# A nanobody against a DUF4123 domain-containing protein

The starting design is a nanobody, numbered sequentially along its chain, that sits against a DUF4123 domain-containing protein from Morganellaceae, mainly through CDR2 and CDR3.

Target: MNISINWQQWLTTPDKPPVFFMLNSLAEPNPIGRFYKNDWVEQAFPLYSGTPMDHLLAQSPWLVQPRSGYLSVIGHLLDSKTLSDNSWGWAYRSEDLWTQQLNHWRSRQQVILQEKQVLLRSMDPRILSQLLPAMIISDWSAFLTPVSELMIDTSDPQIYSRPENCGQGGNERLFVLDSHLSYAWHHSDYALKGKAFVISSHLWENHGELAEKLNESEGRLVERIINWLKARLENGDNISNLTSEDYLQTFNEQYPTTESHDG

Starting nanobody: QVQLVESGGGLVQPGGSLRLSCVASGFTVSDYVMNWFRQAPGKEREFVAGVISFLNDIYYADSVKGRFTVSRDDAKNTVYLQMNSLKPEDTGVYYCKRAPLGFLPDLWGQGTQVTVSS

Predicted structure:
Amino acid sequence: MNISINWQQWLTTPDKPPVFFMLNSLAEPNPIGRFYKNDWVEQAFPLYSGTPMDHLLAQSPWLVQPRSGYLSVIGHLLDSKTLSDNSWGWAYRSEDLWTQQLNHWRSRQQVILQEKQVLLRSMDPRILSQLLPAMIISDWSAFLTPVSELMIDTSDPQIYSRPENCGQGGNERLFVLDSHLSYAWHHSDYALKGKAFVISSHLWENHGELAEKLNESEGRLVERIINWLKARLENGDNISNLTSEDYLQTFNEQYPTTESHDG
Amino acid sequence: QVQLVESGGGLVQPGGSLRLSCVASGFTVSDYVMNWFRQAPGKEREFVAGVISFLNDIYYADSVKGRFTVSRDDAKNTVYLQMNSLKPEDTGVYYCKRAPLGFLPDLWGQGTQVTVSS
Repeated sequence: MNISINWQQWLTTPDKPPVFFMLNSLAEPNPIGRFYKNDWVEQAFPLYSGTPMDHLLAQSPWLVQPRSGYLSVIGHLLDSKTLSDNSWGWAYRSEDLWTQQLNHWRSRQQVILQEKQVLLRSMDPRILSQLLPAMIISDWSAFLTPVSELMIDTSDPQIYSRPENCGQGGNERLFVLDSHLSYAWHHSDYALKGKAFVISSHLWENHGELAEKLNESEGRLVERIINWLKARLENGDNISNLTSEDYLQTFNEQYPTTESHDG
Repeated sequence: QVQLVESGGGLVQPGGSLRLSCVASGFTVSDYVMNWFRQAPGKEREFVAGVISFLNDIYYADSVKGRFTVSRDDAKNTVYLQMNSLKPEDTGVYYCKRAPLGFLPDLWGQGTQVTVSS
């Protein structure tokens, strides 16, 4: 029997390490303003401040330690879905000092993906939730170093616990999203939808009449592009560099007679 | 010598206006999160309005939205609360606060009295 646990129950569980929130400043309503508005903040810091991402400070995730007296009220707010944007953030428990956690998270905003240094928006639970099931012990040790337990809620709350044999972290290198994590990401519905939206938007901007025709014919353009990306992945292709022009080329191959006659 | 000093309170009739000032000493307002709170007698202190100064991200309590405006004058190191269309329920002591950021805890001003009555 699985017993569902909600935010209020998880946040108020006795004899557990202190709670910290990873908040997404781009969520609407903005959770950071909500925490300050309710006077819930014990400590808070925007992670991009004082890093190479300082110019993106308006988009920064925030590490927030809530005042412990408000955990029940915070839980009720989260359970009520008042933070209706499901990208608002997530929470975790840690015994680490604030400065250790702050330094750790600041070092984990950029990661290595397929040999490129990229910005990982791990404060977005829609991204982190795709990676968590595929994490192995060394990933936890290196990326989730301060985390003893994590609660994340995209559609249903889920709890992840630090593995028992997880060694102590301590890594001066950028975190590497190795093949098992990059595979989990690229095959996720969330990543595929995001890529398809970018390609679709580019088609609308640069080939609007064709985009209109494709969108009207046999389904929504975005869904057609999603299916195309899935097919490319099944062929073993790297979809990271695919563009709207690549889609147009395979469209001509798939429907050469129709495209030729319509122009 | 880090402090916040509020001024501009007073007695005003319903429908009237007041502008509160919060002058900061010992730190630069534009680097921090600045909030206004108020407290009526016998009630808990409640949030009114605030700004994450370095992002210019301003937010209000529902009860004052559309009537009150937060602004800053960085040259004077001052945060303002412009209060329009005042109601008797706006009566209370108004406090300026530097909200927690990094290791810095709350810093409260001493407050300024606002009384709205006919």

All structures and binding effects here are computed, not measured, and may be mistaken.

The binder's I52, F54, L55 and L101 cover a hydrophobic patch formed by target P46, L57, A58 and W62. The CDR3 backbone hydrogen-bonds to target Y36 and A44, while binder K97 and D106 form salt bridges with target D39 and R67. Each trial applies its swaps to the reference, the best design so far.

## Trial 1: V33I+F54G

The V33I+F54G variant and the reference are predicted to bind about equally. True or false? False; the variant is predicted to bind far worse, with no reliable pose. Binder V33 in CDR1 rests on target Y36, and F54 covers target P46, L57 and W62. Glycine plausibly leaves that patch bare, though the larger isoleucine could also contribute.

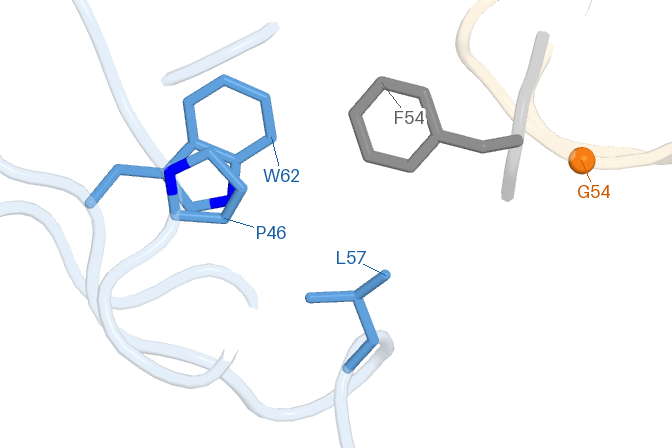
F54G, overlaid on the earlier pose, beside target P46, L57 and W62, with the old side chain gray, the new orange and the target blue. Only one of the repeated predictions is pictured each time, with dashes for its possible hydrogen bonds; the text counts only contacts that most of the models share.

## Trial 2: L101D

Suppose L101D enters CDR3. What happens to predicted binding? It weakens sharply, and no dependable pose emerges. The leucine lies against target W62, where a carboxylate would probably shed water without finding a compensating partner.

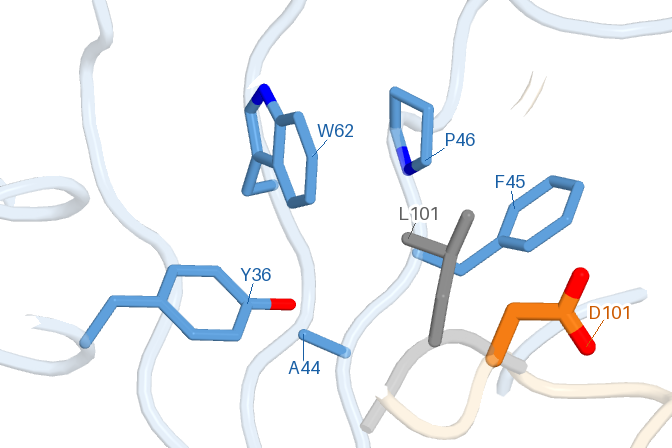
L101D with target Y36, A44, P46 and W62.

## Trial 3: V33M+L55V

If built, would V33M+L55V be expected to beat the reference? Probably not; it falls far short, with no credible pose. Methionine may crowd target Y36, or the shorter valine may fail to reach target L57 and A58 as binder L55 does. The paired swaps leave the cause open.

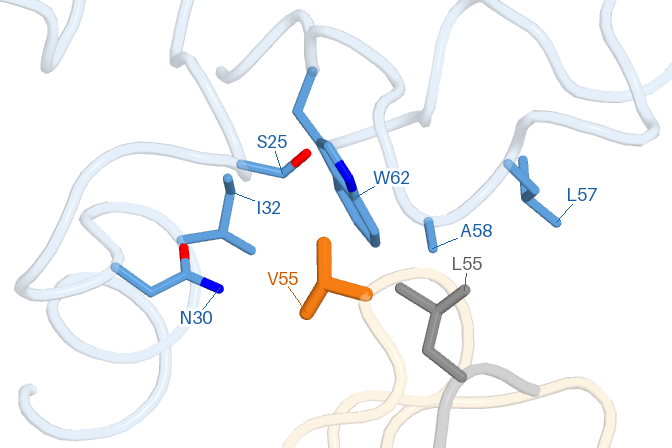
L55V, overlaid on the earlier pose, near target L57, A58 and W62.

## Trial 4: L55M

Does predicted binding rise after L55M? No, it stays about flat. Methionine keeps the contact with target A58 and trades target L57 for W62. A flexible hydrophobic side chain of similar size seems to serve equally well, and the reference keeps leucine.

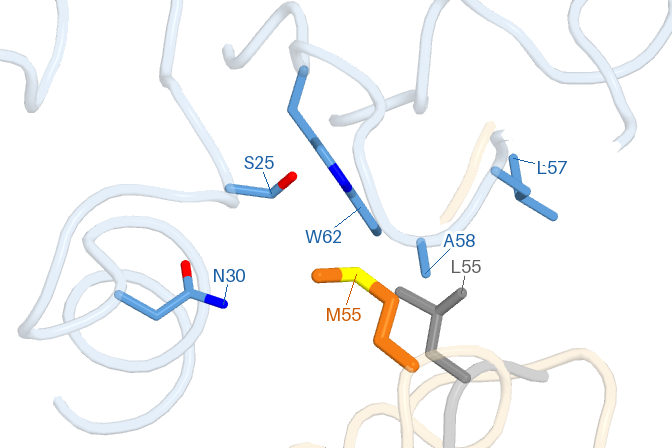
L55M among target L57, A58 and W62.

## Trial 5: P100Y

P100Y leaves predicted binding about where it is. True or false? False; it drops steeply, and the pose becomes uncertain. Binder P100 nestles against target V41 and E42 while its backbone hydrogen-bonds to target Y36. A tyrosine ring is probably too bulky for so close an approach.

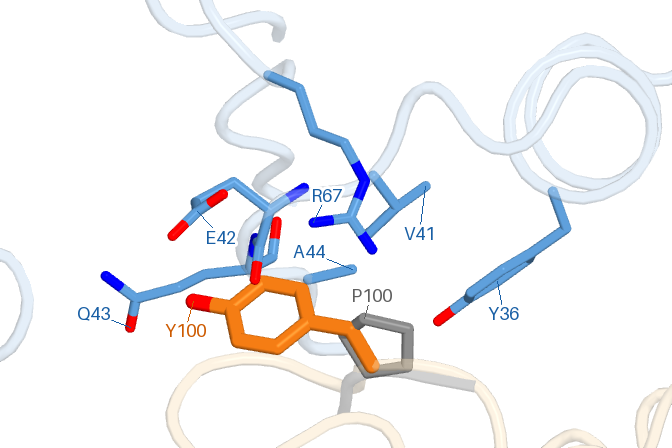
P100Y, overlaid on the earlier pose, near target Y36, V41 and E42.

## Trial 6: P100A+G102S

Suppose CDR3 receives P100A+G102S. How does binding respond? It is predicted to improve, and this variant becomes the reference. Alanine gives up packing with target V41 and E42 but keeps the backbone bond to Y36. Serine preserves the backbone pairing with target A44 and adds contact with F45.

CDR2 also adjusts: binder L55 gains target I32 and W62 while losing L57, and binder I52 moves from target W62 to Y36. Neither swap can take sole credit.

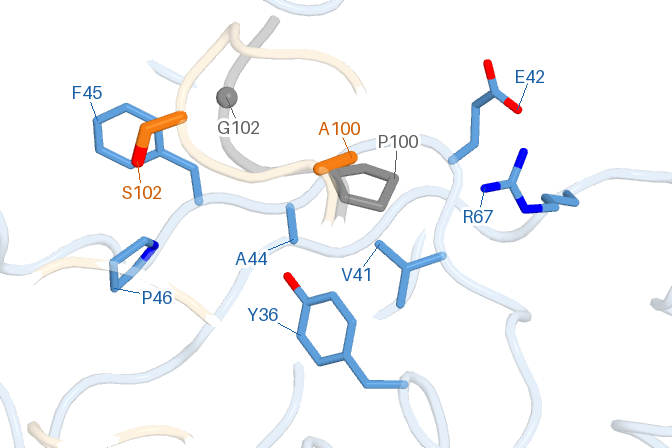
P100A+G102S with target Y36, V41, E42, A44 and F45.

## Trial 7: F54W+A99V

Would F54W+A99V be expected to outdo the reference? No; it is predicted to fall far behind, without a trustworthy pose. Both swaps add bulk at existing contacts, binder F54 against target L57 and W62, and binder A99 against target Y36. Either site may lack the room.

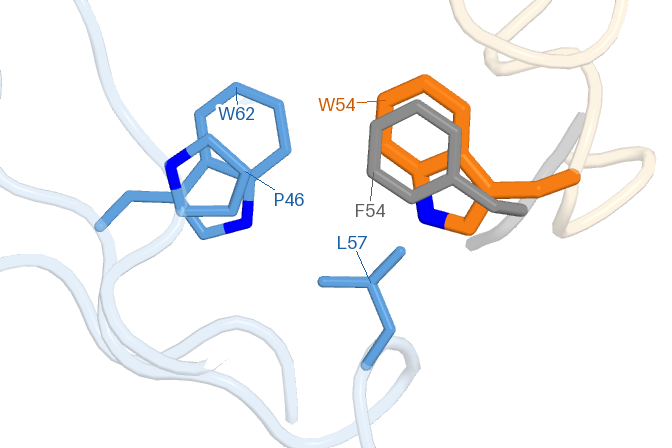
F54W, overlaid on the earlier pose, beside target P46, L57 and W62.

## Trial 8: S102G+F103P

Determine whether predicted binding rises after S102G+F103P. No, it falls. Glycine keeps the backbone bond to target A44 but loses F45. Binder F103 lies across target F45, W98, T99 and L102, whereas proline only grazes Q43 and W98. Lost packing or proline's constrained backbone could be responsible.

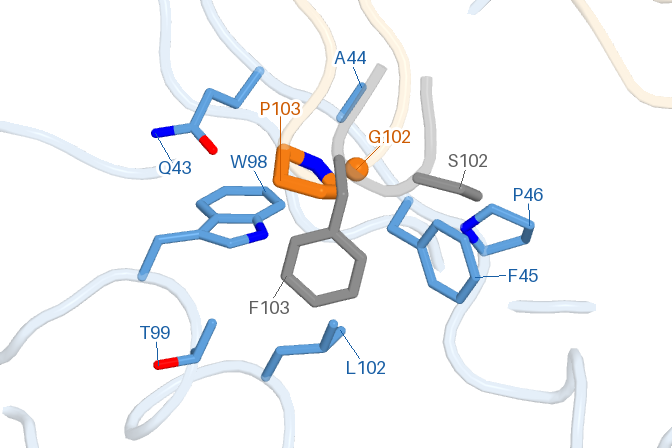
S102G+F103P with target A44, F45, W98, T99 and L102.

## Trial 9: L101P+S102R

L101P+S102R roughly matches the reference in predicted binding. True or false? False; it does far worse and yields no reliable pose. Binder L101 now touches target A44, P46 and W62, and S102 pairs with the target strand at A44. Proline may distort this stretch, or arginine may not fit beside target F45.

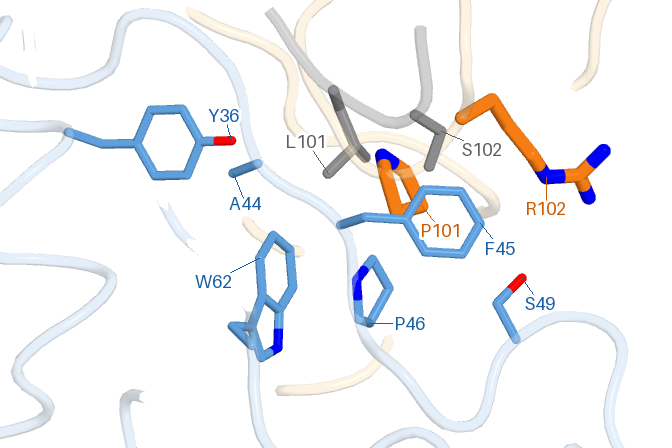
L101P+S102R near target A44, F45, P46 and W62.

## Trial 10: D57S+F103G

What would D57S+F103G do to predicted binding? Very little, so the reference stands. Binder D57 only brushes target N30 and G33, and serine still brushes N30. Glycine abandons the phenylalanine's packing on target F45, W98, T99 and L102. That packing appears dispensable, unless D57S offsets its loss.

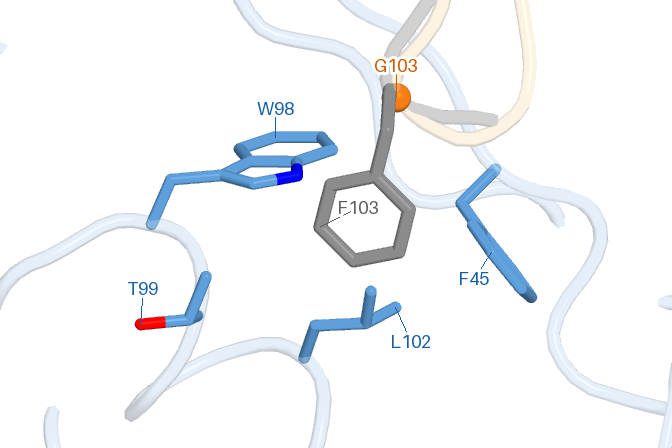
F103G beside target F45, W98, T99 and L102.

## Trial 11: L55G+L101T

Assuming L55G+L101T were built, would it beat the reference? Probably not; predicted binding is far weaker, with no convincing pose. Binder L55 contacts target S25, I32, A58 and W62, and L101 also leans on W62. Replacing both leucines with smaller residues likely uncovers too much of the hydrophobic patch.

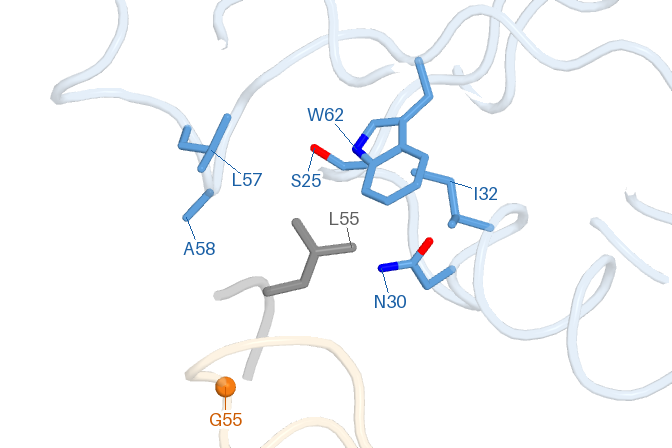
L55G, overlaid on the earlier pose, near target S25, I32, A58 and W62.

## Trial 12: L101F

Does L101F raise predicted binding? No, it lowers it. The ring keeps target P46 and W62 and exchanges A44 for F45, but binder L55 loses target I32 and W62. Together with L101D, this suggests that the site needs leucine's shape as well as its hydrophobicity.

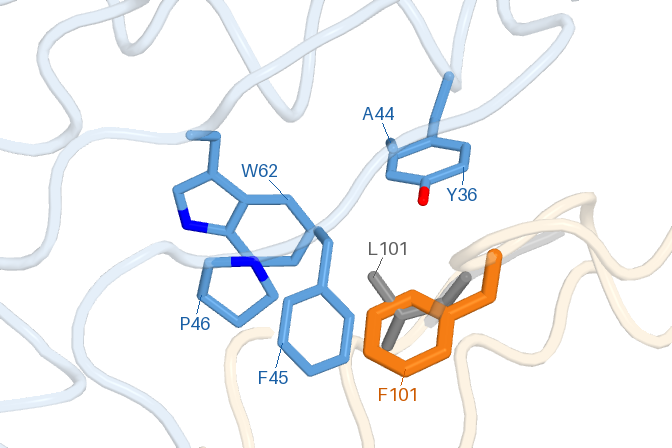
L101F among target A44, F45, P46 and W62.

## Trial 13: F54I

F54I and the reference are expected to bind about equally. True or false? False; the variant is predicted to bind far better and becomes the reference. Isoleucine retains target L57 and W62. Meanwhile binder V33 and I52 gain target W62, I52 also reaches target I32, and binder K65 is no longer close to the like-charged target K37. The more compact side chain may let its neighbours settle closer.

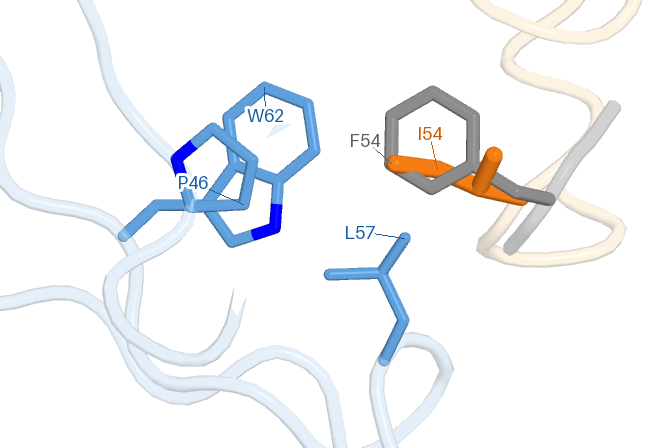
F54I beside target P46, L57 and W62.

## Trial 14: Y59F

Suppose Y59F removes a hydroxyl from CDR2. What happens to predicted binding? It weakens greatly. The ring still meets target G33 and K37 and even adds Y36. Binder D57 loses target N30, and binder K65 again approaches target K37, but these changes hardly explain so large a drop.

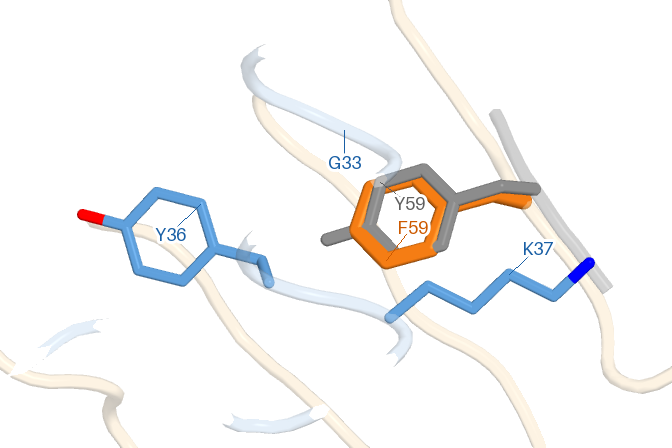
Y59F with target G33, Y36 and K37.

## Trial 15: S102G+F103P

Would S102G+F103P beat the reference now that it carries I54? No; predicted binding falls far short. The pose shifts: binder G102 loses target A44 and F45 and merely skims I127 and Y190, while P103 has no lasting contact. Since trial 10 tolerates losing the phenylalanine, the proline or the missing serine is the likelier cause.

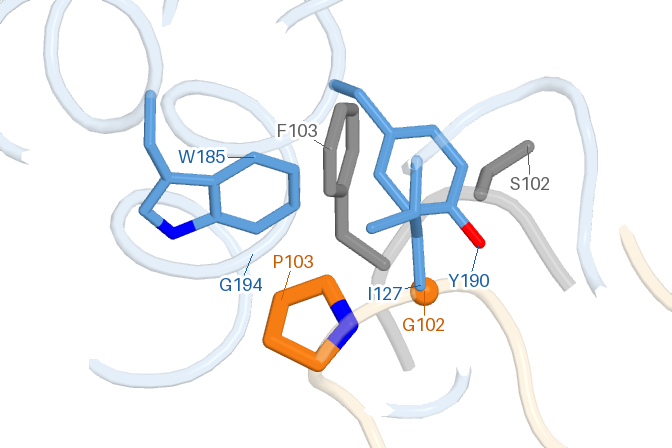
S102G+F103P, with the old binder overlaid on the new pose, near target I127, W185, Y190 and G194.

## Trial 16: Y32S+D57Y

Determine whether predicted binding rises after Y32S+D57Y. Yes, it rises, making this the reference. Binder position 32 has no consistent target contact before or after. The new Y57 keeps target N30 and extends onto G33, where the lack of a side chain may let a ring lie against the helix. Binder Y59 trades target G33 for Y36. The added packing is a plausible cause, but an indirect effect of Y32S remains possible.

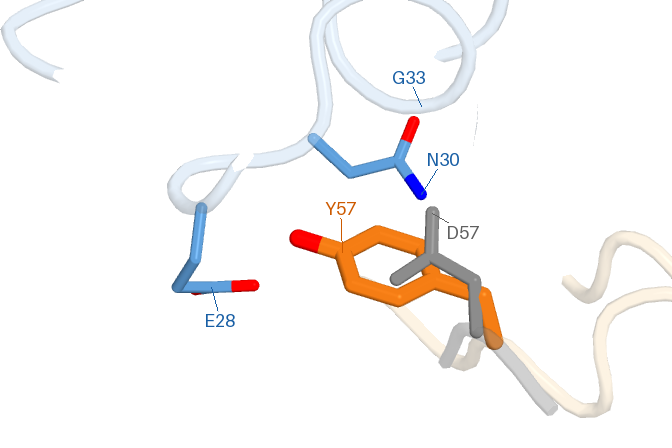
D57Y near target E28, N30 and G33.

## What this target wants

The best design carries Y32S+F54I+D57Y+P100A+G102S. It has a confidently modelled interface and is predicted to bind far better than the start.

Final nanobody: QVQLVESGGGLVQPGGSLRLSCVASGFTVSDSVMNWFRQAPGKEREFVAGVISILNYIYYADSVKGRFTVSRDDAKNTVYLQMNSLKPEDTGVYYCKRAALSFLPDLWGQGTQVTVSS

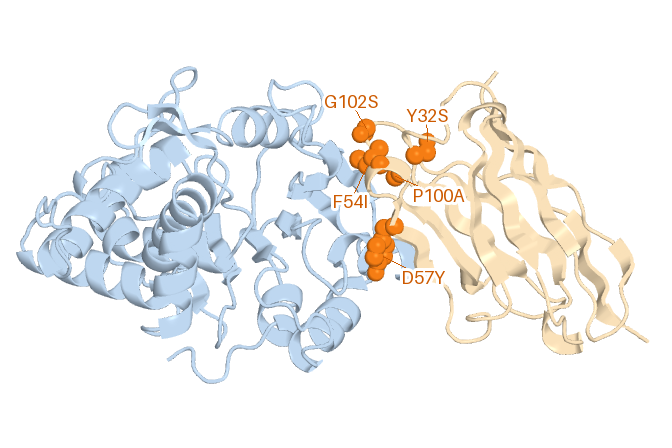
The final complex, with the target pale blue, the binder pale orange and side chains that differ from the start as orange spheres.

The predictions favor medium-sized aliphatic side chains around target W62: binder I52, I54, L101, and leucine or methionine at 55. Along the target helix bearing G33, Y36 and K37, they favor tyrosine at binder 59 and, less certainly, at 57.

In CDR3, they favor small residues, A100 and S102, whose backbones bond to target Y36 and A44. Binder K97 and D106 keep their salt bridges to target D39 and R67, though no trial tests them, and the ring of binder F103 seems optional.

The predictions argue against aspartate or phenylalanine at binder 101, a bulky ring at 100, and removing the hydroxyl at 59. Paired swaps also cast doubt on glycine at 54 or 55, tryptophan at 54, and proline at 101 or 103.